User: The target is an oxidoreductase from Enterobacteriaceae.

Target sequence: MLNGLKPLSRSLRWGMIGGGGTSQIGYSHRCAALRDNVYTLLAGALDVDAERGRAFGEQLGIAPERCYADYQTLFREEAQRPDGIEVVSVTTPNNTHFAITKAALEAGLHVICEKPLCFTAEEARELVDLSKKQNKIVGVTYGYAGYQMIQQARQMIADGLLGEIRIVNMQFAHGFP

Starting minibinder: DDDDEIDVEAEIFIKDKNGKDYYFEIEFTITEDEIDNVLYIVLFFVLYLIIKNGIPPPTSRDLNITFKRS

Predicted starting complex, target first:
Amino acid sequence: MLNGLKPLSRSLRWGMIGGGGTSQIGYSHRCAALRDNVYTLLAGALDVDAERGRAFGEQLGIAPERCYADYQTLFREEAQRPDGIEVVSVTTPNNTHFAITKAALEAGLHVICEKPLCFTAEEARELVDLSKKQNKIVGVTYGYAGYQMIQQARQMIADGLLGEIRIVNMQFAHGFP
Amino acid sequence: DDDDEIDVEAEIFIKDKNGKDYYFEIEFTITEDEIDNVLYIVLFFVLYLIIKNGIPPPTSRDLNITFKRS
Repeated sequence: MLNGLKPLSRSLRWGMIGGGGTSQIGYSHRCAALRDNVYTLLAGALDVDAERGRAFGEQLGIAPERCYADYQTLFREEAQRPDGIEVVSVTTPNNTHFAITKAALEAGLHVICEKPLCFTAEEARELVDLSKKQNKIVGVTYGYAGYQMIQQARQMIADGLLGEIRIVNMQFAHGFP
Repeated sequence: DDDDEIDVEAEIFIKDKNGKDYYFEIEFTITEDEIDNVLYIVLFFVLYLIIKNGIPPPTSRDLNITFKRS
């Protein structure tokens, strides 16, 4: 249960690009997102092989008509649905993150993208501008800061340690300085 | 059993672009083998809170997360 808020009234409609089969990153996203009914997985483009993606999506309980062959089709079709997704995870190979995140933002979606978000400062500026224009969030587990947060949580738990740990940097709609 | 479950509590402070402050407490239970997923869990919850509460998207500098003793 989330403290400080009224009880959950509905989940967010969530989709995944990549992360099918034996993907550990895909599994980590699903483990995190599906806790306490805060997200519902409704659509996926889960594999470059459309049949493998469909078969895996069905194992996850995604309706067959929402198991898409590629992200371009997913974004186009989901944008036309009154019950379309509103958040998407991007867990594909690194060199695809920029194009898919850009397309998701253009489709009006919030994005959770695996690091790295992109490769160049120009790409980063473009995503920041688009995120602002669309008023949508791009969440990224970013490099060294994310690693230190995990190590602090791990140490706190292992030692039975107590007290506050401040996490100063968490990447949302990240741009260059 | 109790030795295999860990309660995680965190305070989330968000300041939106207009200077308005938001505060949330989240609580979830993990097993020891889920420790590496804590970052993902927090990220998804923070996004959920921002969207559901209509918070104007913060920058990383306007987001503070503090873990508490269980």

Advisor: All structures and binding changes here come from a model's predictions for each variant, not from measurements.

User: What does K52I do as a first step?

Advisor: Predicted binding is improved, and this variant becomes the incumbent. Lys52, on the binder's helix, hydrogen-bonds to the backbone of target Arg10 but brings two positive charges close together. Ile52 rests against Arg10 and keeps the contact with target Leu12. Relieving the repulsion plausibly outweighs losing the hydrogen bond.

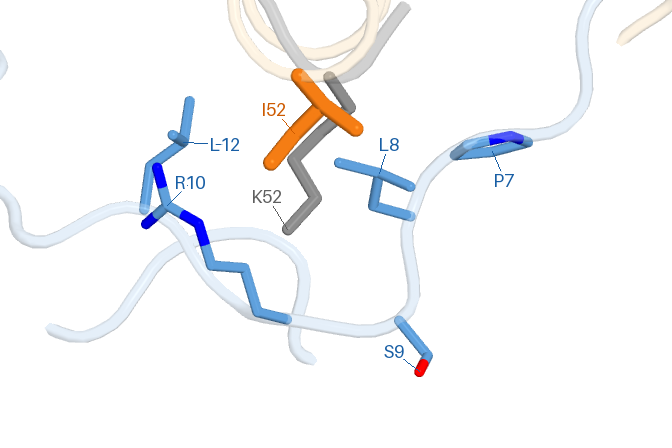
K52I beside target Arg10 and Leu12, with the old side chain gray, the new one orange and target residues blue. The close-ups each come from a single predicted structure, whose polar contacts are dashed; some don't hold up in repeat predictions, and the text doesn't count them.

User: What about F45Y on the helix?

Advisor: Predicted binding is unchanged, so Phe45 stays. Both rings touch target Val38. Tyrosine adds a hydrogen bond to target Asp36 and reaches target Leu2 as the pose shifts, for no net benefit.

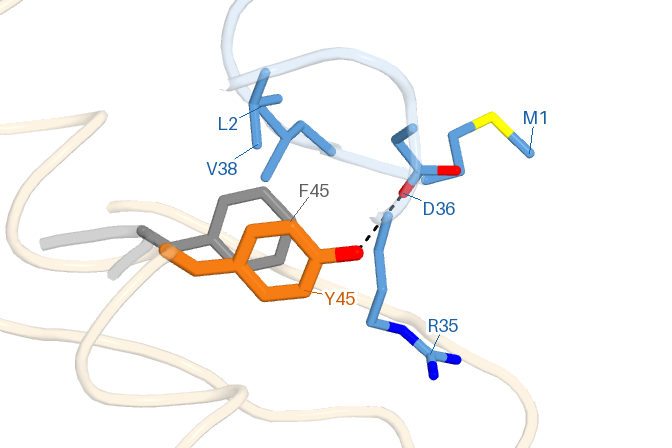
F45Y with target Leu2, Asp36 and Val38.

User: And P58Y, in the loop after the helix?

Advisor: It scores level with the incumbent and is set aside. Pro58 has no consistent partner, whereas Tyr58 hydrogen-bonds to the backbone of target Gly175. The binder also moves, taking its Leu47 and Pro57 off target Ile137, so gains and losses may cancel.

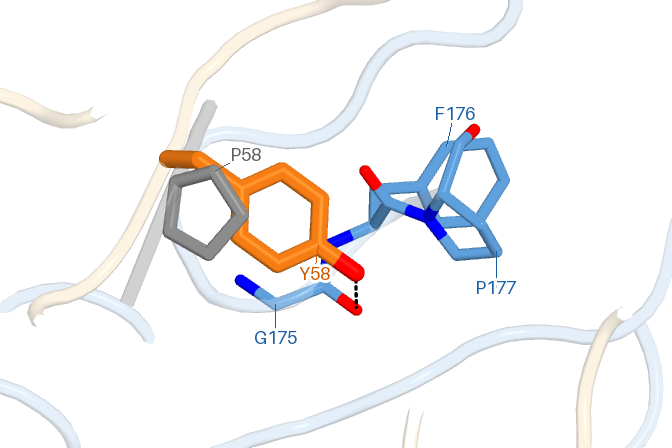
P58Y with target Gly175, Phe176 and Pro177.

User: How does the helix swap L47I fare?

Advisor: It is predicted to be harmless, but is not kept. Isoleucine preserves leucine's contacts with target Ile112 and Ile137 and adds target Phe172. This hydrophobic patch seems to accept either shape.

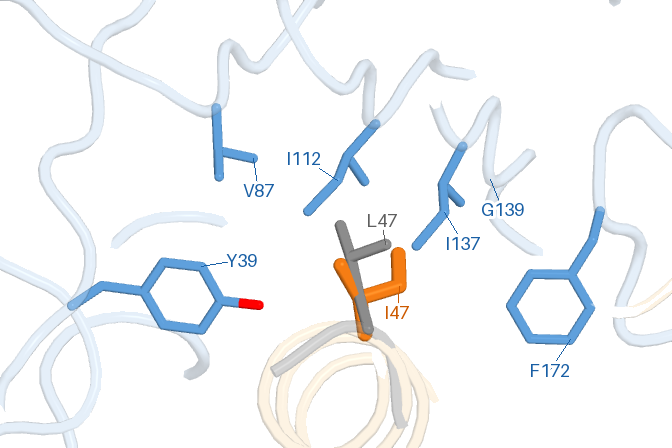
L47I with target Ile112, Ile137 and Phe172.

User: What happens with F44E, L47V and F67Y together?

Advisor: The variant scores far below the incumbent and is dropped. It cannot be placed reliably, so only the old contacts offer clues. On the helix, Phe44 fills a pocket lined by target Trp14, His29, Ala32, Ala33, Tyr39 and Ile112, with binder Leu47 alongside. Phe67, on the third strand, lies against target Ile165 and Ile167. Burying glutamate's charge in that largely nonpolar pocket is a likely cost, though no swap is isolated.

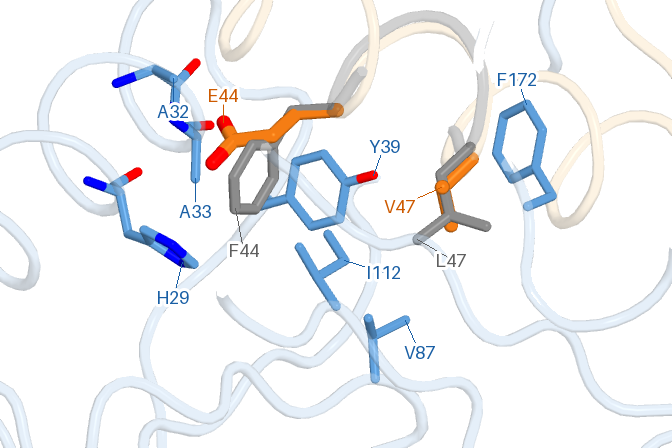
F44E and L47V laid onto the earlier design's pose, near target His29, Tyr39 and Ile112.

User: What does S60N do on the third strand?

Advisor: It makes no real difference in silico, and Ser60 remains. Serine hydrogen-bonds to the backbone of target Gly175, while asparagine finds no lasting partner in a shifted pose. That bond appears dispensable.

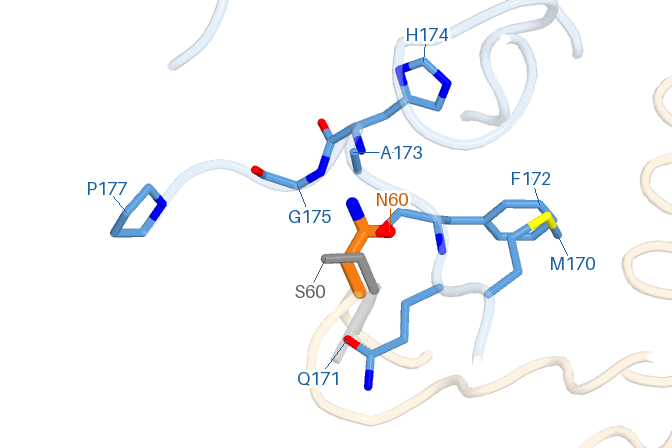
S60N with target Phe172, His174 and Gly175.

User: And R61Q next door?

Advisor: Predicted binding holds steady, so the incumbent stands. Arg61 has no stable target contact and Gln61 only grazes target Asn169, which suggests little is at stake between these polar side chains.

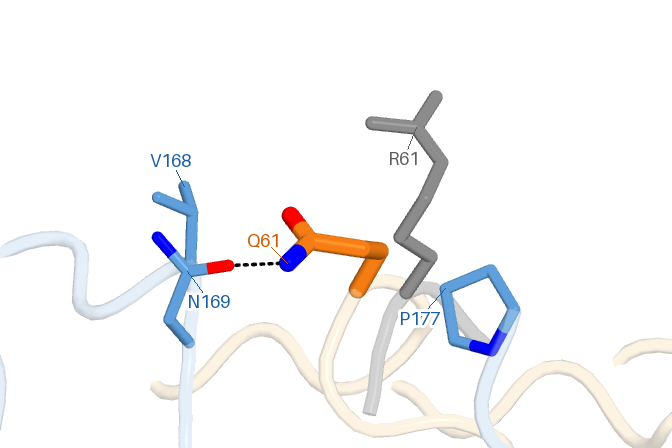
R61Q with target Val168 and Asn169.

User: How about D21Y, F24Y and E32D?

Advisor: Together they are predicted to be neutral, and none is adopted. On the second strand, position 21 stays clear of the target, while position 24 loses its contact with target Leu5. Shortening Glu32 on the helix removes a faint touch on target Ile157. These contacts look peripheral.

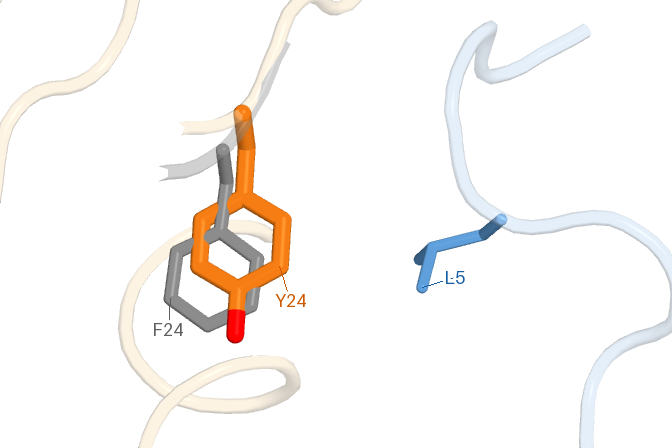
F24Y with target Leu5.

User: What comes of N37T, I41V and Y48E, all on the helix?

Advisor: This variant underperforms in silico and is discarded. Thr37 still touches target Ser28 but lacks asparagine's hydrogen bond, and Val41 keeps the contacts with target Ala32 and Arg35. Glu48 retains a backbone hydrogen bond with target Tyr39, but loses tyrosine's packing against target Leu12 and Tyr39 and its bond to the backbone of target Arg10. Losing the ring may matter most, although the effects cannot be separated.

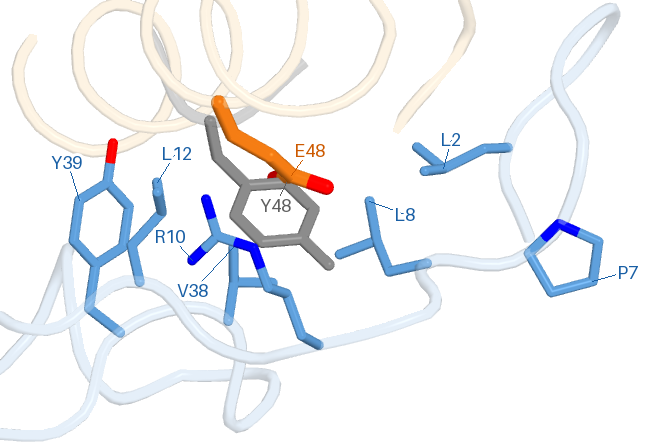
Y48E with target Arg10, Leu12, Val38 and Tyr39.

User: And I65K on the third strand?

Advisor: Predicted binding is reduced, so Ile65 stays. It sits against target Met170 and pairs its backbone with target Ile167. With lysine the pose shifts and both contacts vanish, probably because a charged side chain suits that nonpolar surface poorly.

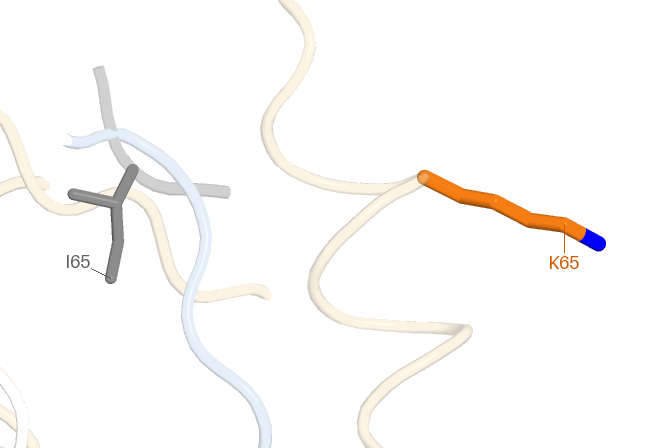
I65K with the old binder laid onto the new pose and no target residue near enough to draw.

User: What do Y22W, I51G and I52T do?

Advisor: They are predicted to be very harmful and are rejected. No dependable bound arrangement emerges. In the incumbent, Tyr22 on the second strand lies off the interface, while Ile51 covers target Leu12 and His110 and Ile52 meets target Arg10 and Leu12. Glycine and threonine remove hydrophobic surface, and glycine can destabilize a helix. Either could contribute, but the blame cannot be assigned to one swap.

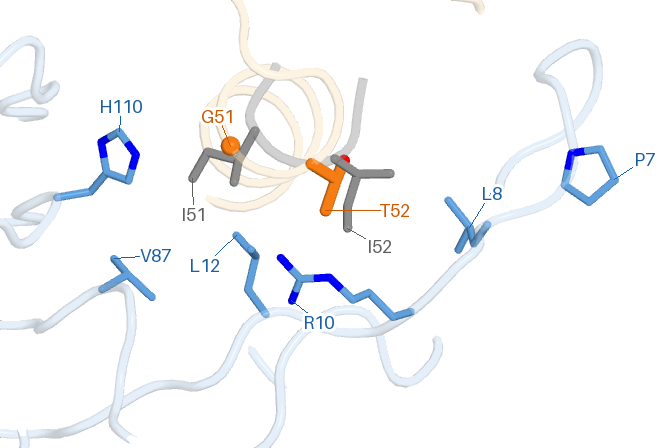
I52T and I51G with target Arg10, Leu12 and His110.

User: How does I35M fare, early in the helix?

Advisor: It scores about the same as the incumbent, which is retained. Ile35 contacts target Ala153 and Arg154, whereas Met35 reaches target Phe176 in an altered pose, apparently an even trade.

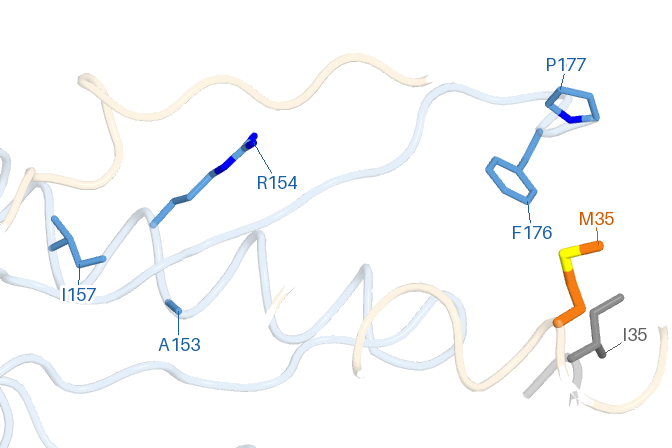
I35M with target Ala153, Arg154 and Phe176.

User: And I30F on the second strand?

Advisor: Predicted binding is unchanged, and the swap is left behind. Although the pose moves, either side chain merely brushes target Arg35, so the larger ring seems to have little to grip.

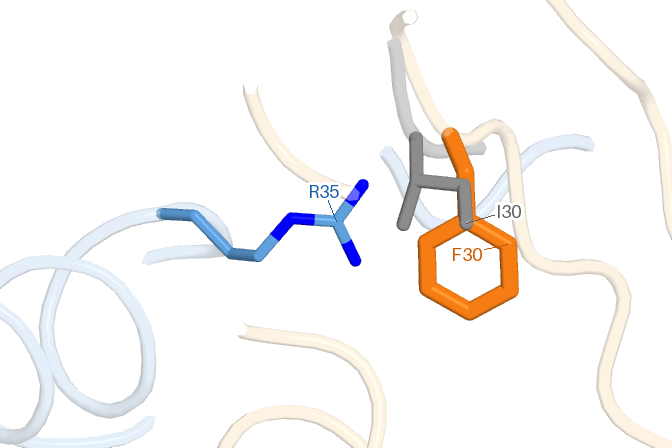
I30F with target Arg35.

User: What about the loop swap P57E?

Advisor: It outperforms the incumbent in silico and replaces it. Pro57 lies against target Asn135 and Ile137, while Glu57 meets target Lys132. The opposite charges may help, though no salt bridge is modelled. The binder also resettles, bringing its Pro58, Leu63 and Phe67 against target Ile137, Met170 and Ala153 respectively, so the benefit may be spread across the interface.

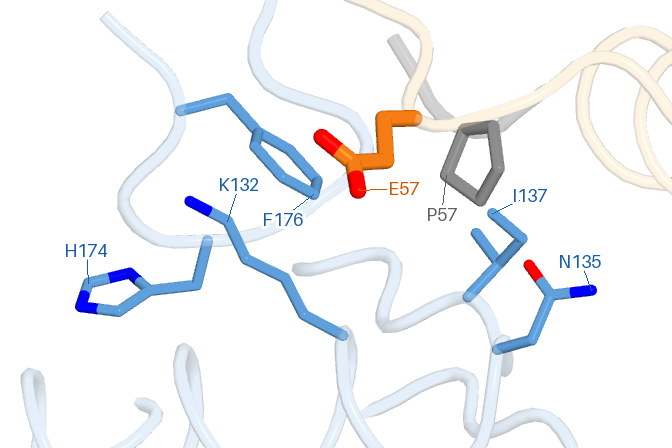
P57E with target Lys132, Asn135 and Ile137.

User: What follows from Y22V, F45H and F67H?

Advisor: The trio scores below the new incumbent and is not carried forward. Position 22 still has no steady partner. His45 keeps target Val38, touches target Arg35 and hydrogen-bonds to target Asp36. His67 meets target Met156 but gives up phenylalanine's contacts with target Ala153 and Ile165 and a backbone bond with target Gly163. New backbone pairing and a salt bridge from the binder's first strand do not compensate. Making two hydrophobic rings more polar may be the cost, but neither histidine is tested alone.

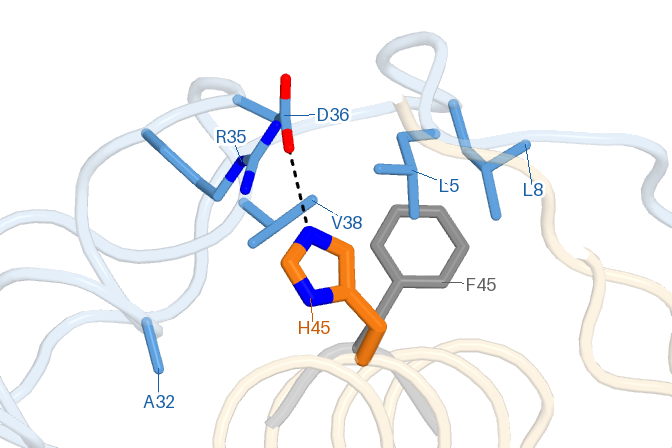
F45H with target Arg35, Asp36 and Val38.

User: What does L47F do?

Advisor: It is predicted to be harmless, leaving the incumbent in place. Phe47 keeps target Ile112 and Gly139 and exchanges target Phe172 for Ile137. As with isoleucine, the patch appears tolerant of different hydrophobic shapes.

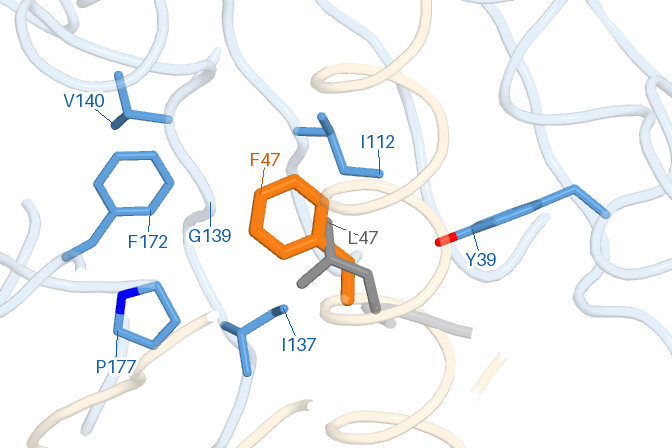
L47F with target Ile112, Ile137, Gly139 and Phe172.

User: And R61L?

Advisor: Predicted binding is reduced, and Arg61 stays. Arginine only skims target Val168 and Asn169, while leucine nestles against target Met170 and Phe172 and forms a backbone bond with the former. Binder Phe24 loses target Leu5, but that loss was tolerated earlier. The contacts do not explain this result.

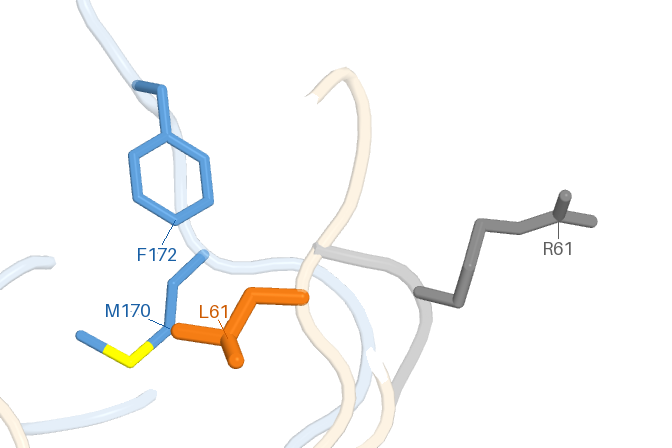
R61L with target Met170 and Phe172.

User: How does a step combining I26A, L47F and D62E turn out?

Advisor: It scores above the incumbent, and all three swaps are kept. Ala26 touches target Leu2, which Ile26 does not in the preceding design. Its second-strand neighbours join in, Glu27 by backbone pairing and Phe28 by packing, and binder Glu34 gains a salt bridge to target Arg35. Phe47 again trades target Phe172 for Ile137, while position 62 on the third strand stays marginal, now grazing target Met170. Since L47F alone is neutral, the gain presumably needs at least one other swap. A smaller residue 26 may let the strand approach the target's N-terminus.

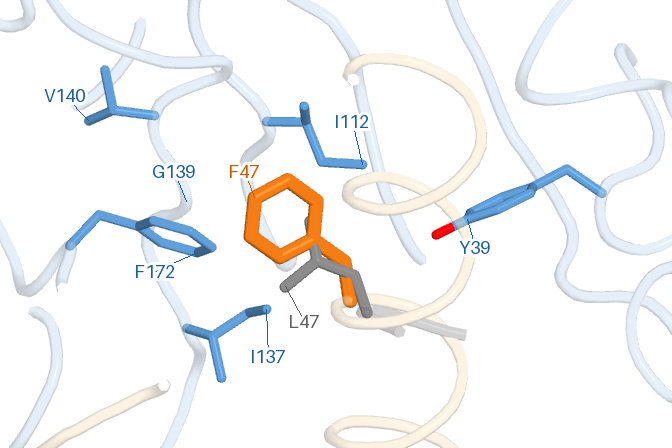
L47F with target Tyr39, Ile112, Ile137 and Gly139.

User: Which design comes out best overall?

Advisor: The one carrying I26A, L47F, K52I, P57E and D62E. It scores far above the start in predicted binding, with a confidently modelled interface.

Its sequence is: DDDDEIDVEAEIFIKDKNGKDYYFEAEFTITEDEIDNVLYIVLFFVFYLIIINGIPEPTSRELNITFKRS

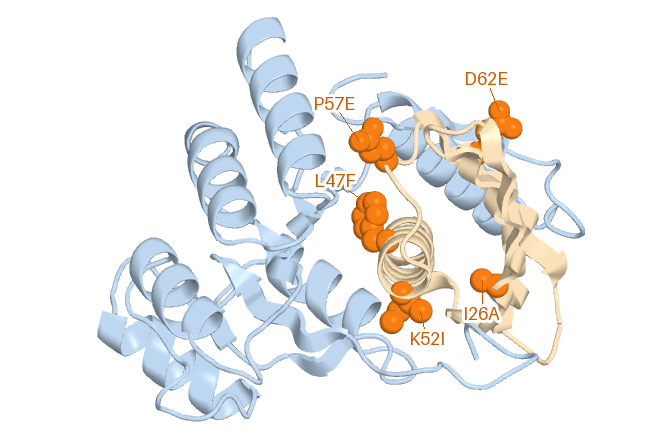
The whole final complex, with the target pale blue, the binder pale orange and side chains that differ from the start as orange spheres.

User: What does this target want from a binder?

Advisor: The predictions favor a helix with a broad hydrophobic and aromatic face. Binder Phe44 fills the pocket around target Trp14 and Tyr39, Tyr48 spans target Leu12 and Val38, and Ile51 covers target Leu12 and His110. Support for these three comes from contacts and combined swaps. Position 47 accepts leucine, isoleucine or phenylalanine, and position 45 phenylalanine or tyrosine. Binder Tyr40 hydrogen-bonds to target Glu114, and binder Glu34 and Asp36 pair with target Arg35 and Arg154, though none of these is varied.

Around that core, the predictions favor isoleucine over lysine at 52, beside target Arg10, and glutamate over proline at 57, near target Lys132. They also favor hydrophobic Ile65 and probably Phe67 on the third strand, arginine or glutamine over leucine at 61, and possibly a small residue at 26.

They argue against putting charge into the hydrophobic contacts, trimming the isoleucines at the helix's end, or assuming that an extra contact at the rim will improve predicted binding.